The binder covered a surface of its target, a DUF1436 domain-containing protein from Bacillota, that was made of several strands, the loops around them and a few helical residues, with aromatic and charged side chains lying side by side. The binder was a 92-residue helical miniprotein. All the structures and effects on binding described here came from computational prediction, not from laboratory experiments.

Target sequence: MEVTFKNVDIYVDNSENLIAIPHGHSKKYSMAGLDIILTLSSPYNDEQLAIFLEDAMSKCFCQEADDTSGLSSLEKHLQIKGYSKATKSRRLVGFEWFADQGYVLMPTQKKRGFVHMEDKKINLGHEVSKEALAAAFREAMTLSI

Starting binder sequence: MSDEEEIEKLRKKMLKLAEDLKKNPDDGKKIKELLEAAEELYDIAKRNKGLKEKVIKVLHEIVEEVKKVPNEKNGNAYYIIKKIRQIILFLD

Backbone model:
């Protein structure tokens, strides 16, 4: 099956430390977070940030997600049971790729889950410089609440 | 209307929306309506903890139907399922 959409969830804490969770195939959910966790500690420059984002996106669909445990990849990584507890004081930025549109940075707000702020999404197209990617992520991170 | 009756009304509405999306996966209005219904189910489960498991079962049923929505040209089915799973995770 040809991949037409990729998603990386990027959790941001109050110090702007990053946890990236690329997504892959799930029998239960079609697509779910992988047990692959990438981290980037603040402070980081634009090149470090862009490489981190590119690396995380490159892991999408590299393996099947574990959908049997009832825990999200974030809960397993943090060793915290409870998605509400694991996401406390964290923002979520979606880093997405669409086969027809290219890359998107999606800010979210935490309201009965993490709701996409569609009116503030940042469309980057298919050909994205590291500078543009880092700038778009920083903007999406600032917009997320 | 009782919370149990409201859950069943929302279940029927969401199943119909999922069927409509199988025919037109790009219908943004129906996607929004489906996700709003999921948020209403969340609210019921938060205010009435005795119905939490019933709400979770409905949300899983909806996930099974949305998995059948075509996603070859866009990621709308994936986004819907991701959002519903987040709601389940917040309830659990």

The binder's fourth helix supplied most of the starting contacts, with help from the second and third helices and a loop. Each step edited the best design so far and was judged against it.

The first step changed Glu39 to Arg and Tyr42 to Gln in the second helix, where both residues lay against target Arg112. With these edits adopted, the binder was predicted to bind far more loosely, and no reliable placement on the target emerged. Setting a positive charge beside an arginine while removing an aromatic neighbor probably made a poor match, although the two effects could not be separated.

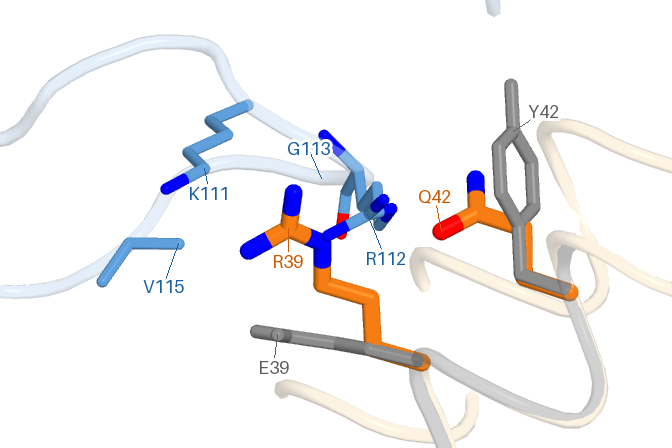
Glu39 to Arg and Tyr42 to Gln, overlaid on the earlier pose near target Arg112, with old side chains in gray, new ones in orange and target residues in blue. Dashes in these pictures mark polar contacts in a single prediction; a bond that most other predictions lack is treated as absent in the text.

Ile81 to Gln and Gln86 to His came next, both in the fourth helix. Ile81 had rested on target Tyr29, while Gln86 touched target Phe114 and hydrogen-bonded to its backbone. The pair strongly disfavored predicted binding and left the binder's position uncertain. Losing a nonpolar contact, a well-placed amide or both could have been responsible.

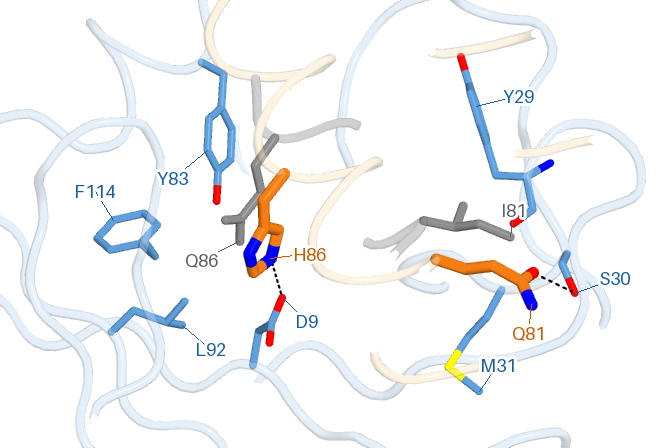
Ile81 to Gln and Gln86 to His, with target residues including Tyr29, Tyr83 and Phe114.

Another step combined Ile81 to Arg with Leu89 to Ser. Ile81 had met target Tyr29, and Leu89 had met target Ser72 and Tyr83. The variant appeared in the model to fall far short of the best design so far, again without a dependable pose. Both polar replacements of Ile81 had now accompanied large losses, suggesting that a hydrophobic side chain suited the position, though neither was tested alone.

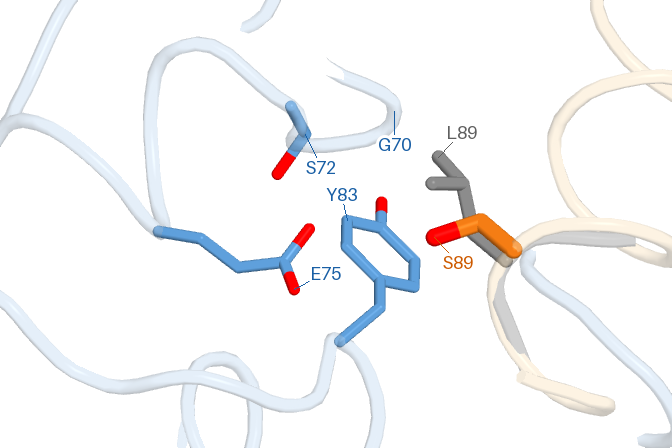
Leu89 to Ser, overlaid on the earlier pose near target Ser72, Glu75 and Tyr83.

Lys82 to Phe and Arg85 to Tyr followed. Lys82 had made a hydrogen bond to target Asn7 and a salt bridge with target Asp9, and Arg85 had lain along target Tyr29. The interface was predicted to bind worse. Phe82 spread over target Asn7, Asp9, His23, Met31 and His116, and Tyr85 touched target Tyr29 and Ala32, but binder Gln86 lost its hydrogen bond to the target backbone. The extra packing may not have repaid the lost polar bonds.

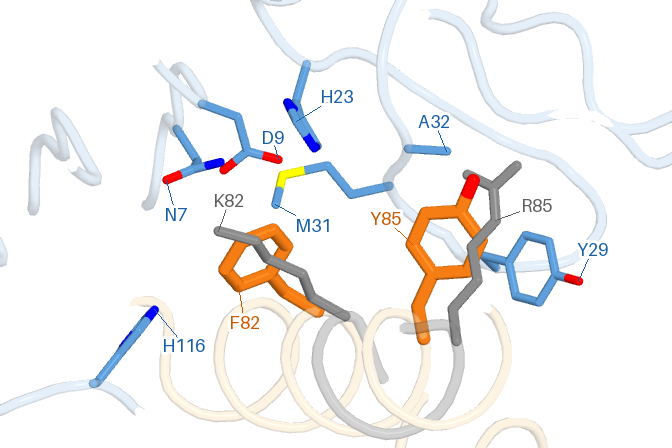
Lys82 to Phe and Arg85 to Tyr, with target residues including Asn7, Asp9, His23 and Tyr29.

The next edits were Lys67 to Leu, in the third helix, and Tyr79 to Glu, in the fourth. Lys67 had hydrogen-bonded to the backbone of target Lys27, and Tyr79 had rested on target His116. Predicted affinity stayed near baseline, and the pair was not kept. Leu67 touched target Ser30, while Glu79 hydrogen-bonded to target His116 but approached the like charge of target Glu96. Gains and losses plausibly canceled.

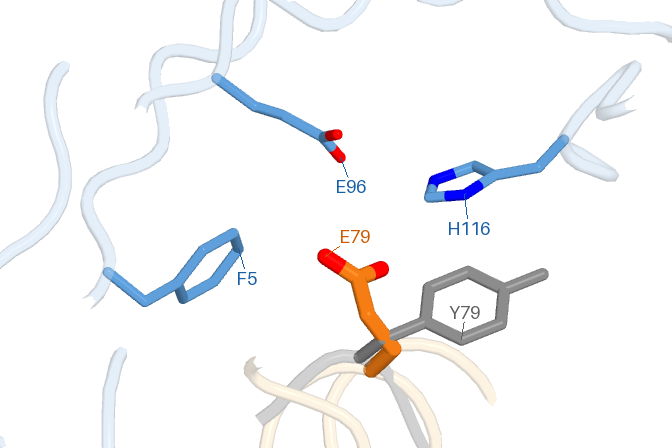
Tyr79 to Glu beside target Phe5, Glu96 and His116.

Tyr78 to Phe was then paired with Lys83 to Glu. Tyr78 had packed against target Phe5, Ser30 and Met31, whereas Lys83 only grazed target Phe114 and Val115. Once these edits were adopted, the binder was predicted to bind more tightly, and both were carried forward. Phe78 kept the same partners, so the hydroxyl seemed dispensable. Glu83 touched and hydrogen-bonded to target His116, despite lying near target Glu96. That new bond was a plausible source of the gain, though either edit could have contributed.

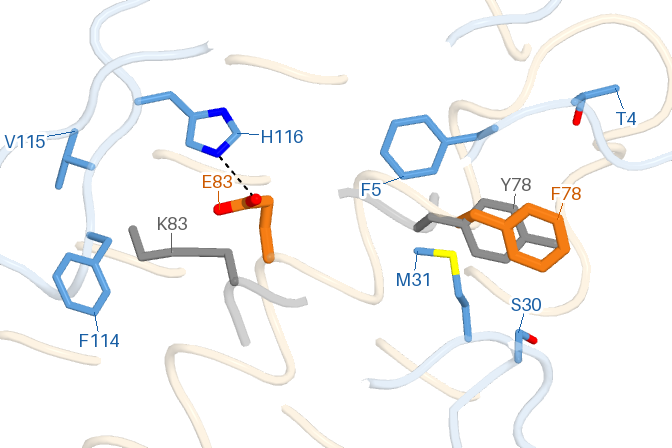
Tyr78 to Phe and Lys83 to Glu, with target residues including Phe5, Met31, Val115 and His116.

The following step made a single edit, Tyr79 to Arg. In the updated design, Tyr79 touched target Phe5 and His116 and hydrogen-bonded to target His116 and Glu118. The edit favored binding in the prediction and was kept. Arg79 formed salt bridges with target Glu96 and Glu118 and lay against target Met106 and His116. Its long, positive side chain apparently suited this acidic patch well enough to outweigh the nearby charge of target Lys121.

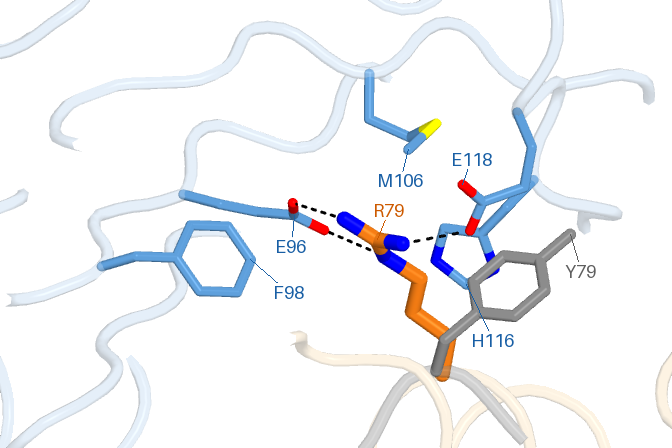
Tyr79 to Arg, with the old binder overlaid on the new pose, near target Glu96, Met106, His116 and Glu118.

Next came Glu83 to Lys and Leu89 to Tyr. Glu83 had touched target Val115 and hydrogen-bonded to both the side chain and backbone of target His116, while Leu89 rested on target Tyr83. With these edits in place, the modelled binder underperformed the best design so far. Lys83 bonded to the backbone of target Arg112 instead, and Tyr89 touched target Ser72 and Tyr83. The result again pointed to the value of binder Glu83, although the larger ring at position 89 might have shared the blame.

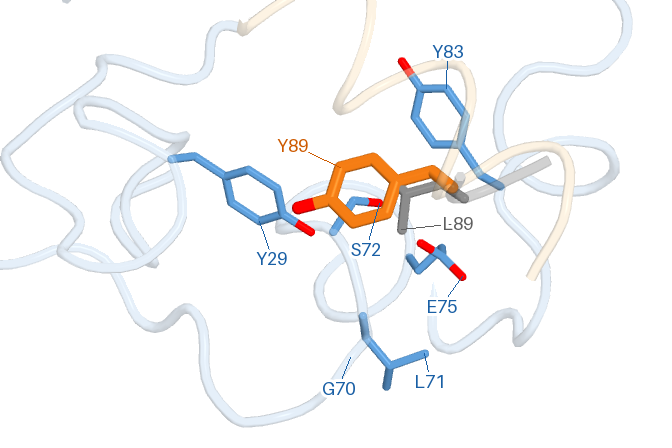
Leu89 to Tyr, with target residues including Ser72, Glu75 and Tyr83.

Ala37 to Ser altered a second-helix residue that had no lasting contact with the target. The interface was predicted to bind essentially no differently, and the edit was left behind. Ser37 also stayed clear of the target, which probably explained its lack of effect.

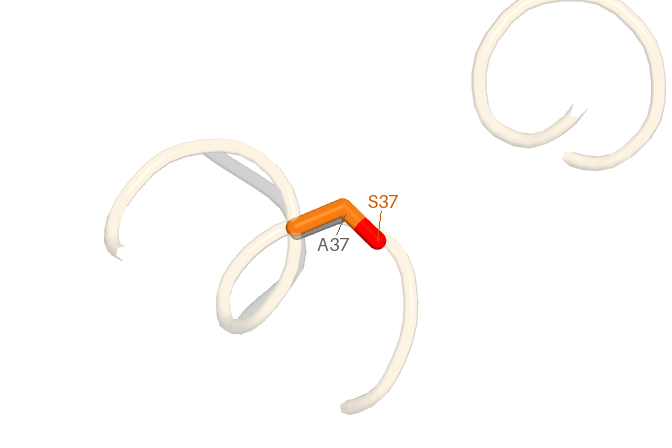
Ala37 to Ser, with no target residue near enough to be drawn.

Lys67 to Glu reversed the charge of the residue that hydrogen-bonded to the backbone of target Lys27. The edit lowered predicted affinity. Glu67 touched target Ser30 but could not donate that bond, and binder His60 lost a hydrogen bond to target Tyr29. Since Leu67 had also given up the backbone bond in a roughly neutral variant, the contacts explained the decline only in part.

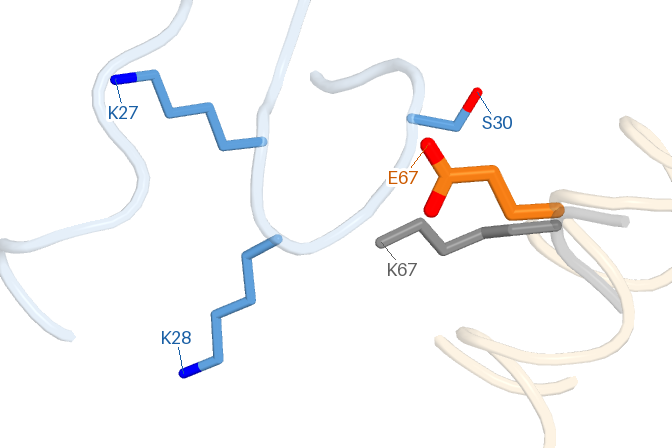
Lys67 to Glu beside target Lys27, Lys28 and Ser30.

Arg79 to Ala shortened the side chain that paired with target Glu96 and Glu118 and lay on target Met106 and His116. With alanine adopted, the binder was expected to bind more loosely. Ala79 made no persistent contact with the target. This single edit supported the inference that the reach and charge of Arg79 were useful.

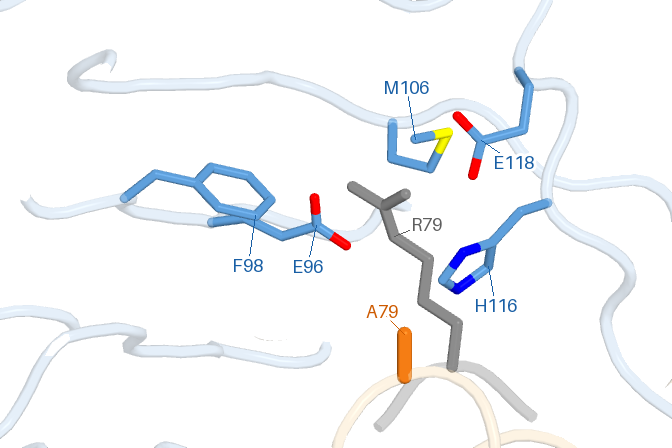
Arg79 to Ala, with target residues including Glu96, His116 and Glu118.

Lys73 to Arg, in a binder loop, was combined with Leu89 to Ala. The backbone of Lys73 had hydrogen-bonded to target Gln101, and Leu89 had touched target Tyr83. Their joint influence on predicted binding was about neutral, and neither was retained. Arg73 preserved the backbone bond and added a salt bridge with target Asp100, while Ala89 scarcely reached target Tyr83. Either the bridge offset the lost packing or neither mattered much.

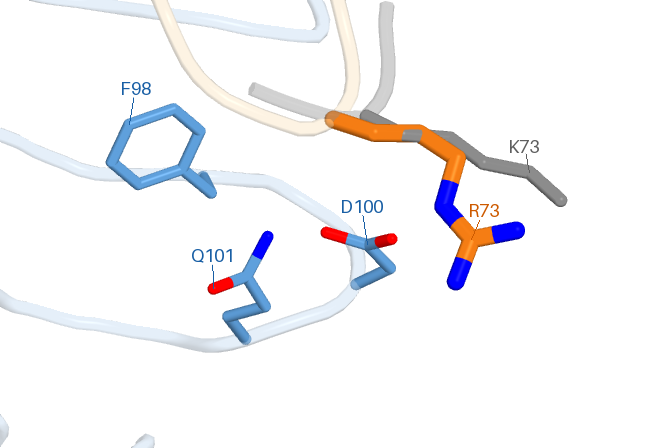
Lys73 to Arg near target Phe98, Asp100 and Gln101.

Glu72 to Val and Arg85 to Gln followed. Glu72, in the loop, had only brushed target Thr4 and Asp100, and Arg85 had lain against target Tyr29. In the model the variant roughly matched the best design so far, which stayed in place. Val72 made no stable contact, and Gln85 still packed on target Tyr29, suggesting that position 85 did not need a positive charge.

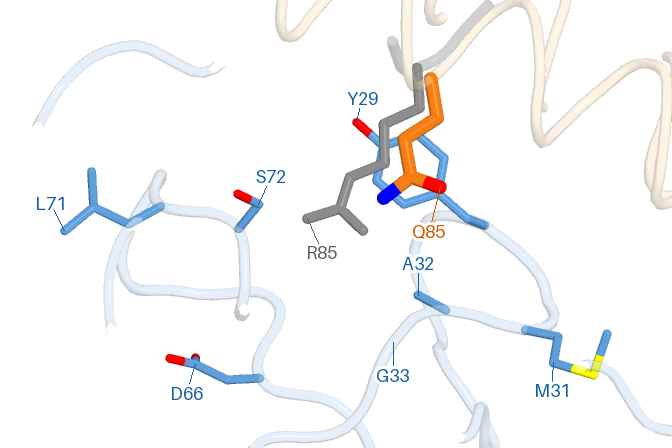
Arg85 to Gln, with target residues including Tyr29, Met31 and Ala32.

Arg11 to Lys exchanged one basic residue for another in the first helix, away from the interface. The variant was predicted to bind much as before and was not adopted. Lys11 likewise made no regular contact, so the target presumably had little chance to sense the difference.

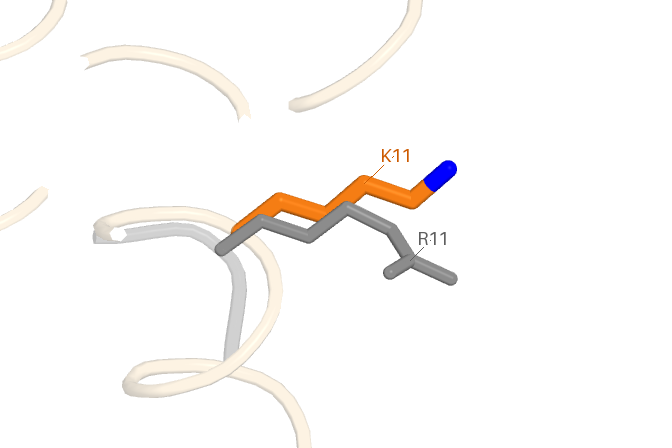
Arg11 to Lys, with no target residue within drawing distance.

Glu72 to Gln removed the charge from the loop residue that skimmed target Thr4 and Asp100. Computed affinity remained about at baseline, and the glutamate stayed. Gln72 made only glancing contact with target Thr4. Together with the valine variant, this suggested that the side chain contributed little.

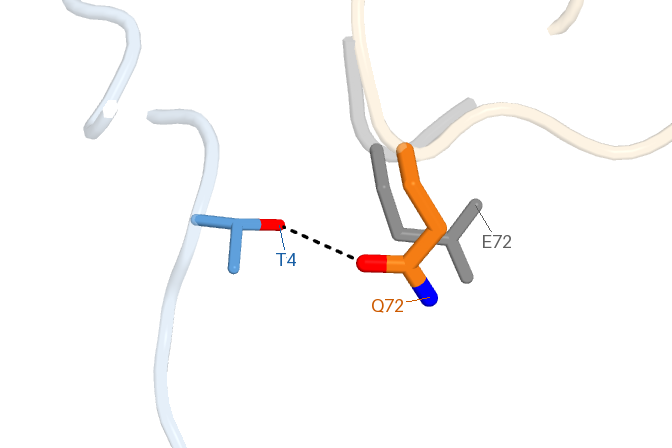
Glu72 to Gln beside target Thr4.

The next step joined Val63 to Trp, in the third helix, with Lys82 to Arg. Val63 had just reached target Lys28 and Tyr29, while Lys82 formed a salt bridge with target Asp9 and a hydrogen bond to target His116. With both edits, the binder was predicted to bind far more loosely. Trp63 pressed against target Tyr29, and Arg82 paired with target Glu96 and Glu118 instead of Asp9. The whole binder shifted, and its His60, Lys67 and Lys73 lost hydrogen bonds to the target. The bulky tryptophan or the redirected arginine may have displaced it, at a cost the new salt bridges did not cover.

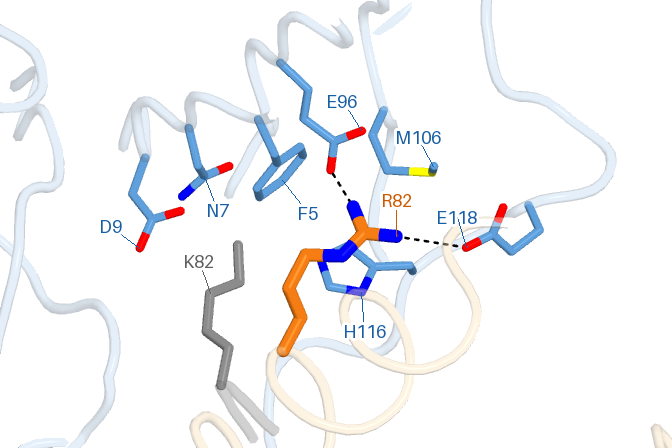
Lys82 to Arg, with target residues including Asp9, Glu96, His116 and Glu118.

Lys57 to Glu was then tried with Lys82 to Tyr. Lys57, in the third helix, had no sustained target contact, whereas Lys82 engaged target Asp9 and His116. The pair favored predicted binding, and both edits were carried forward. Glu57 remained out of contact, while Tyr82 packed against target Asp9, His23 and His116 and hydrogen-bonded to Asp9. Tyrosine was the likelier contributor, though it was not tested alone. Unlike the earlier phenylalanine, it offered a ring together with a hydroxyl that could satisfy the aspartate.

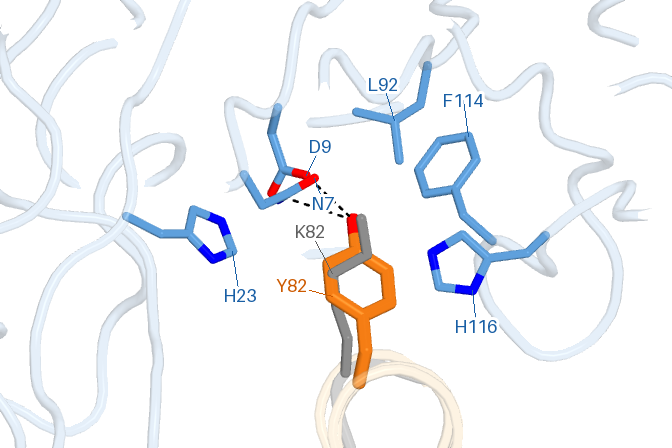
Lys82 to Tyr, with target residues including Asp9, His23 and His116.

Arg85 to Pro and Phe90 to Lys both altered the fourth helix. Arg85 had rested on target Tyr29, and Phe90 had nestled among target Tyr83, Ser84, Lys110, Arg112 and Gly113. The modelled variant fell far below the best design so far and had no trustworthy pose. Proline could have disrupted the helix, while lysine replaced a well-packed ring with a positive charge among basic residues. Either might have sufficed.

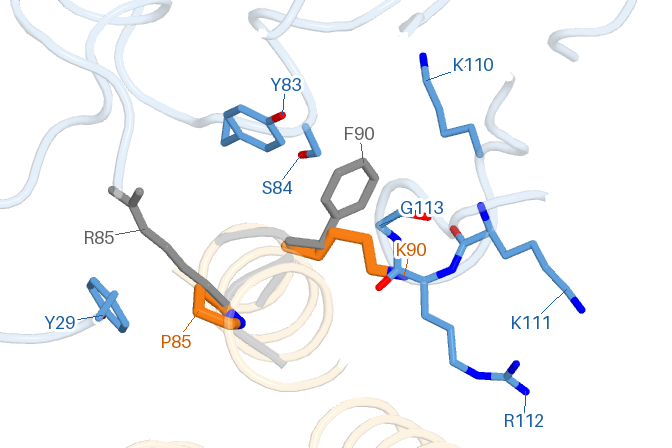
Arg85 to Pro and Phe90 to Lys, overlaid on the earlier pose, with target residues including Tyr29, Tyr83, Lys110 and Arg112.

Lys67 to Gln was paired with Glu72 to Tyr. Lys67 had bonded to the backbone of target Lys27, and Glu72 had lightly touched target Thr4. The interface was predicted to bind about as well as before, and the edits were not kept. Gln67 maintained the backbone bond and added one to target Ser30, while Tyr72 found no consistent partner. A neutral hydrogen-bond donor apparently could stand in for the lysine.

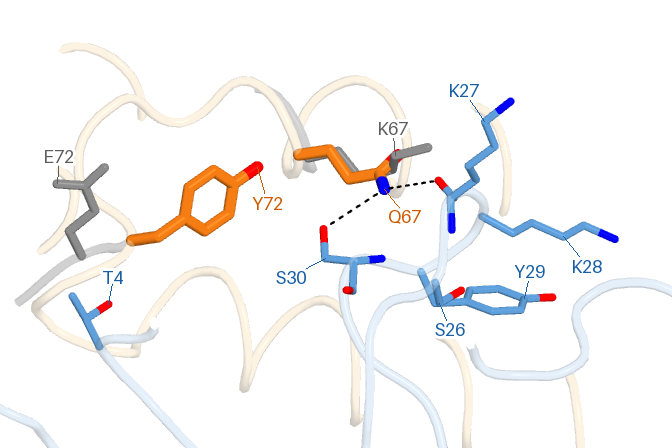
Lys67 to Gln and Glu72 to Tyr, with target residues including Thr4, Lys27 and Ser30.

The best design overall therefore carried Lys57 to Glu, Tyr78 to Phe, Tyr79 to Arg, Lys82 to Tyr and Lys83 to Glu. It was predicted to bind far better than the starting design, with a confidently modelled interface.

Final binder sequence: MSDEEEIEKLRKKMLKLAEDLKKNPDDGKKIKELLEAAEELYDIAKRNKGLKEKVIEVLHEIVEEVKKVPNEKNGNAFRIIYEIRQIILFLD

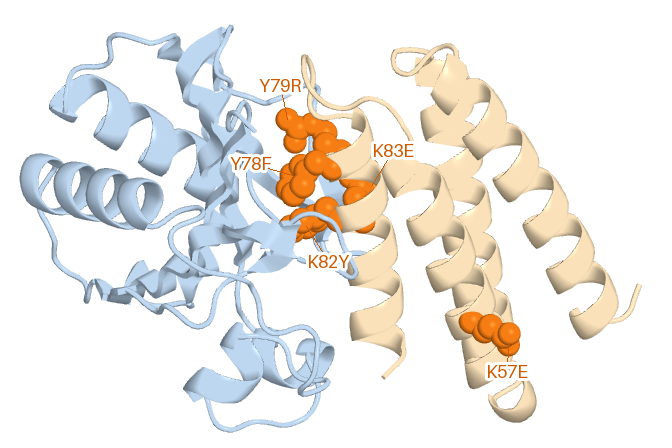
The whole final complex, with the target in pale blue, the binder in pale orange and the side chains that differ from the start as orange spheres.

The predictions favored a binder whose fourth helix matched both the packing and the polar groups of this surface. The clearest preference was for arginine at binder position 79, facing target Glu96 and Glu118. Paired edits also supported tyrosine at 82, bonding to target Asp9 amid the histidines, and glutamate at 83, bonding to target His116. Around these, the favored design had an aromatic ring at 78 against target Phe5 and Met31, hydrophobic Ile81 on target Tyr29, the amide of Gln86 at the backbone of target Phe114, and Phe90 between target Tyr83 and the loop holding Arg112. Binder Glu39, Tyr42 and Asp43 met that arginine with negative charge and a ring.

Binder positions 11, 37 and 72 appeared tolerant, and glutamine seemed acceptable at 67 or 85. The predictions argued directly against glutamate at 67 and alanine at 79. With less certainty, because the edits came in pairs, they also discouraged positive charge at 39, 83 or 90, polar residues at 81, histidine at 86, proline within the fourth helix, and tryptophan at 63 combined with arginine at 82.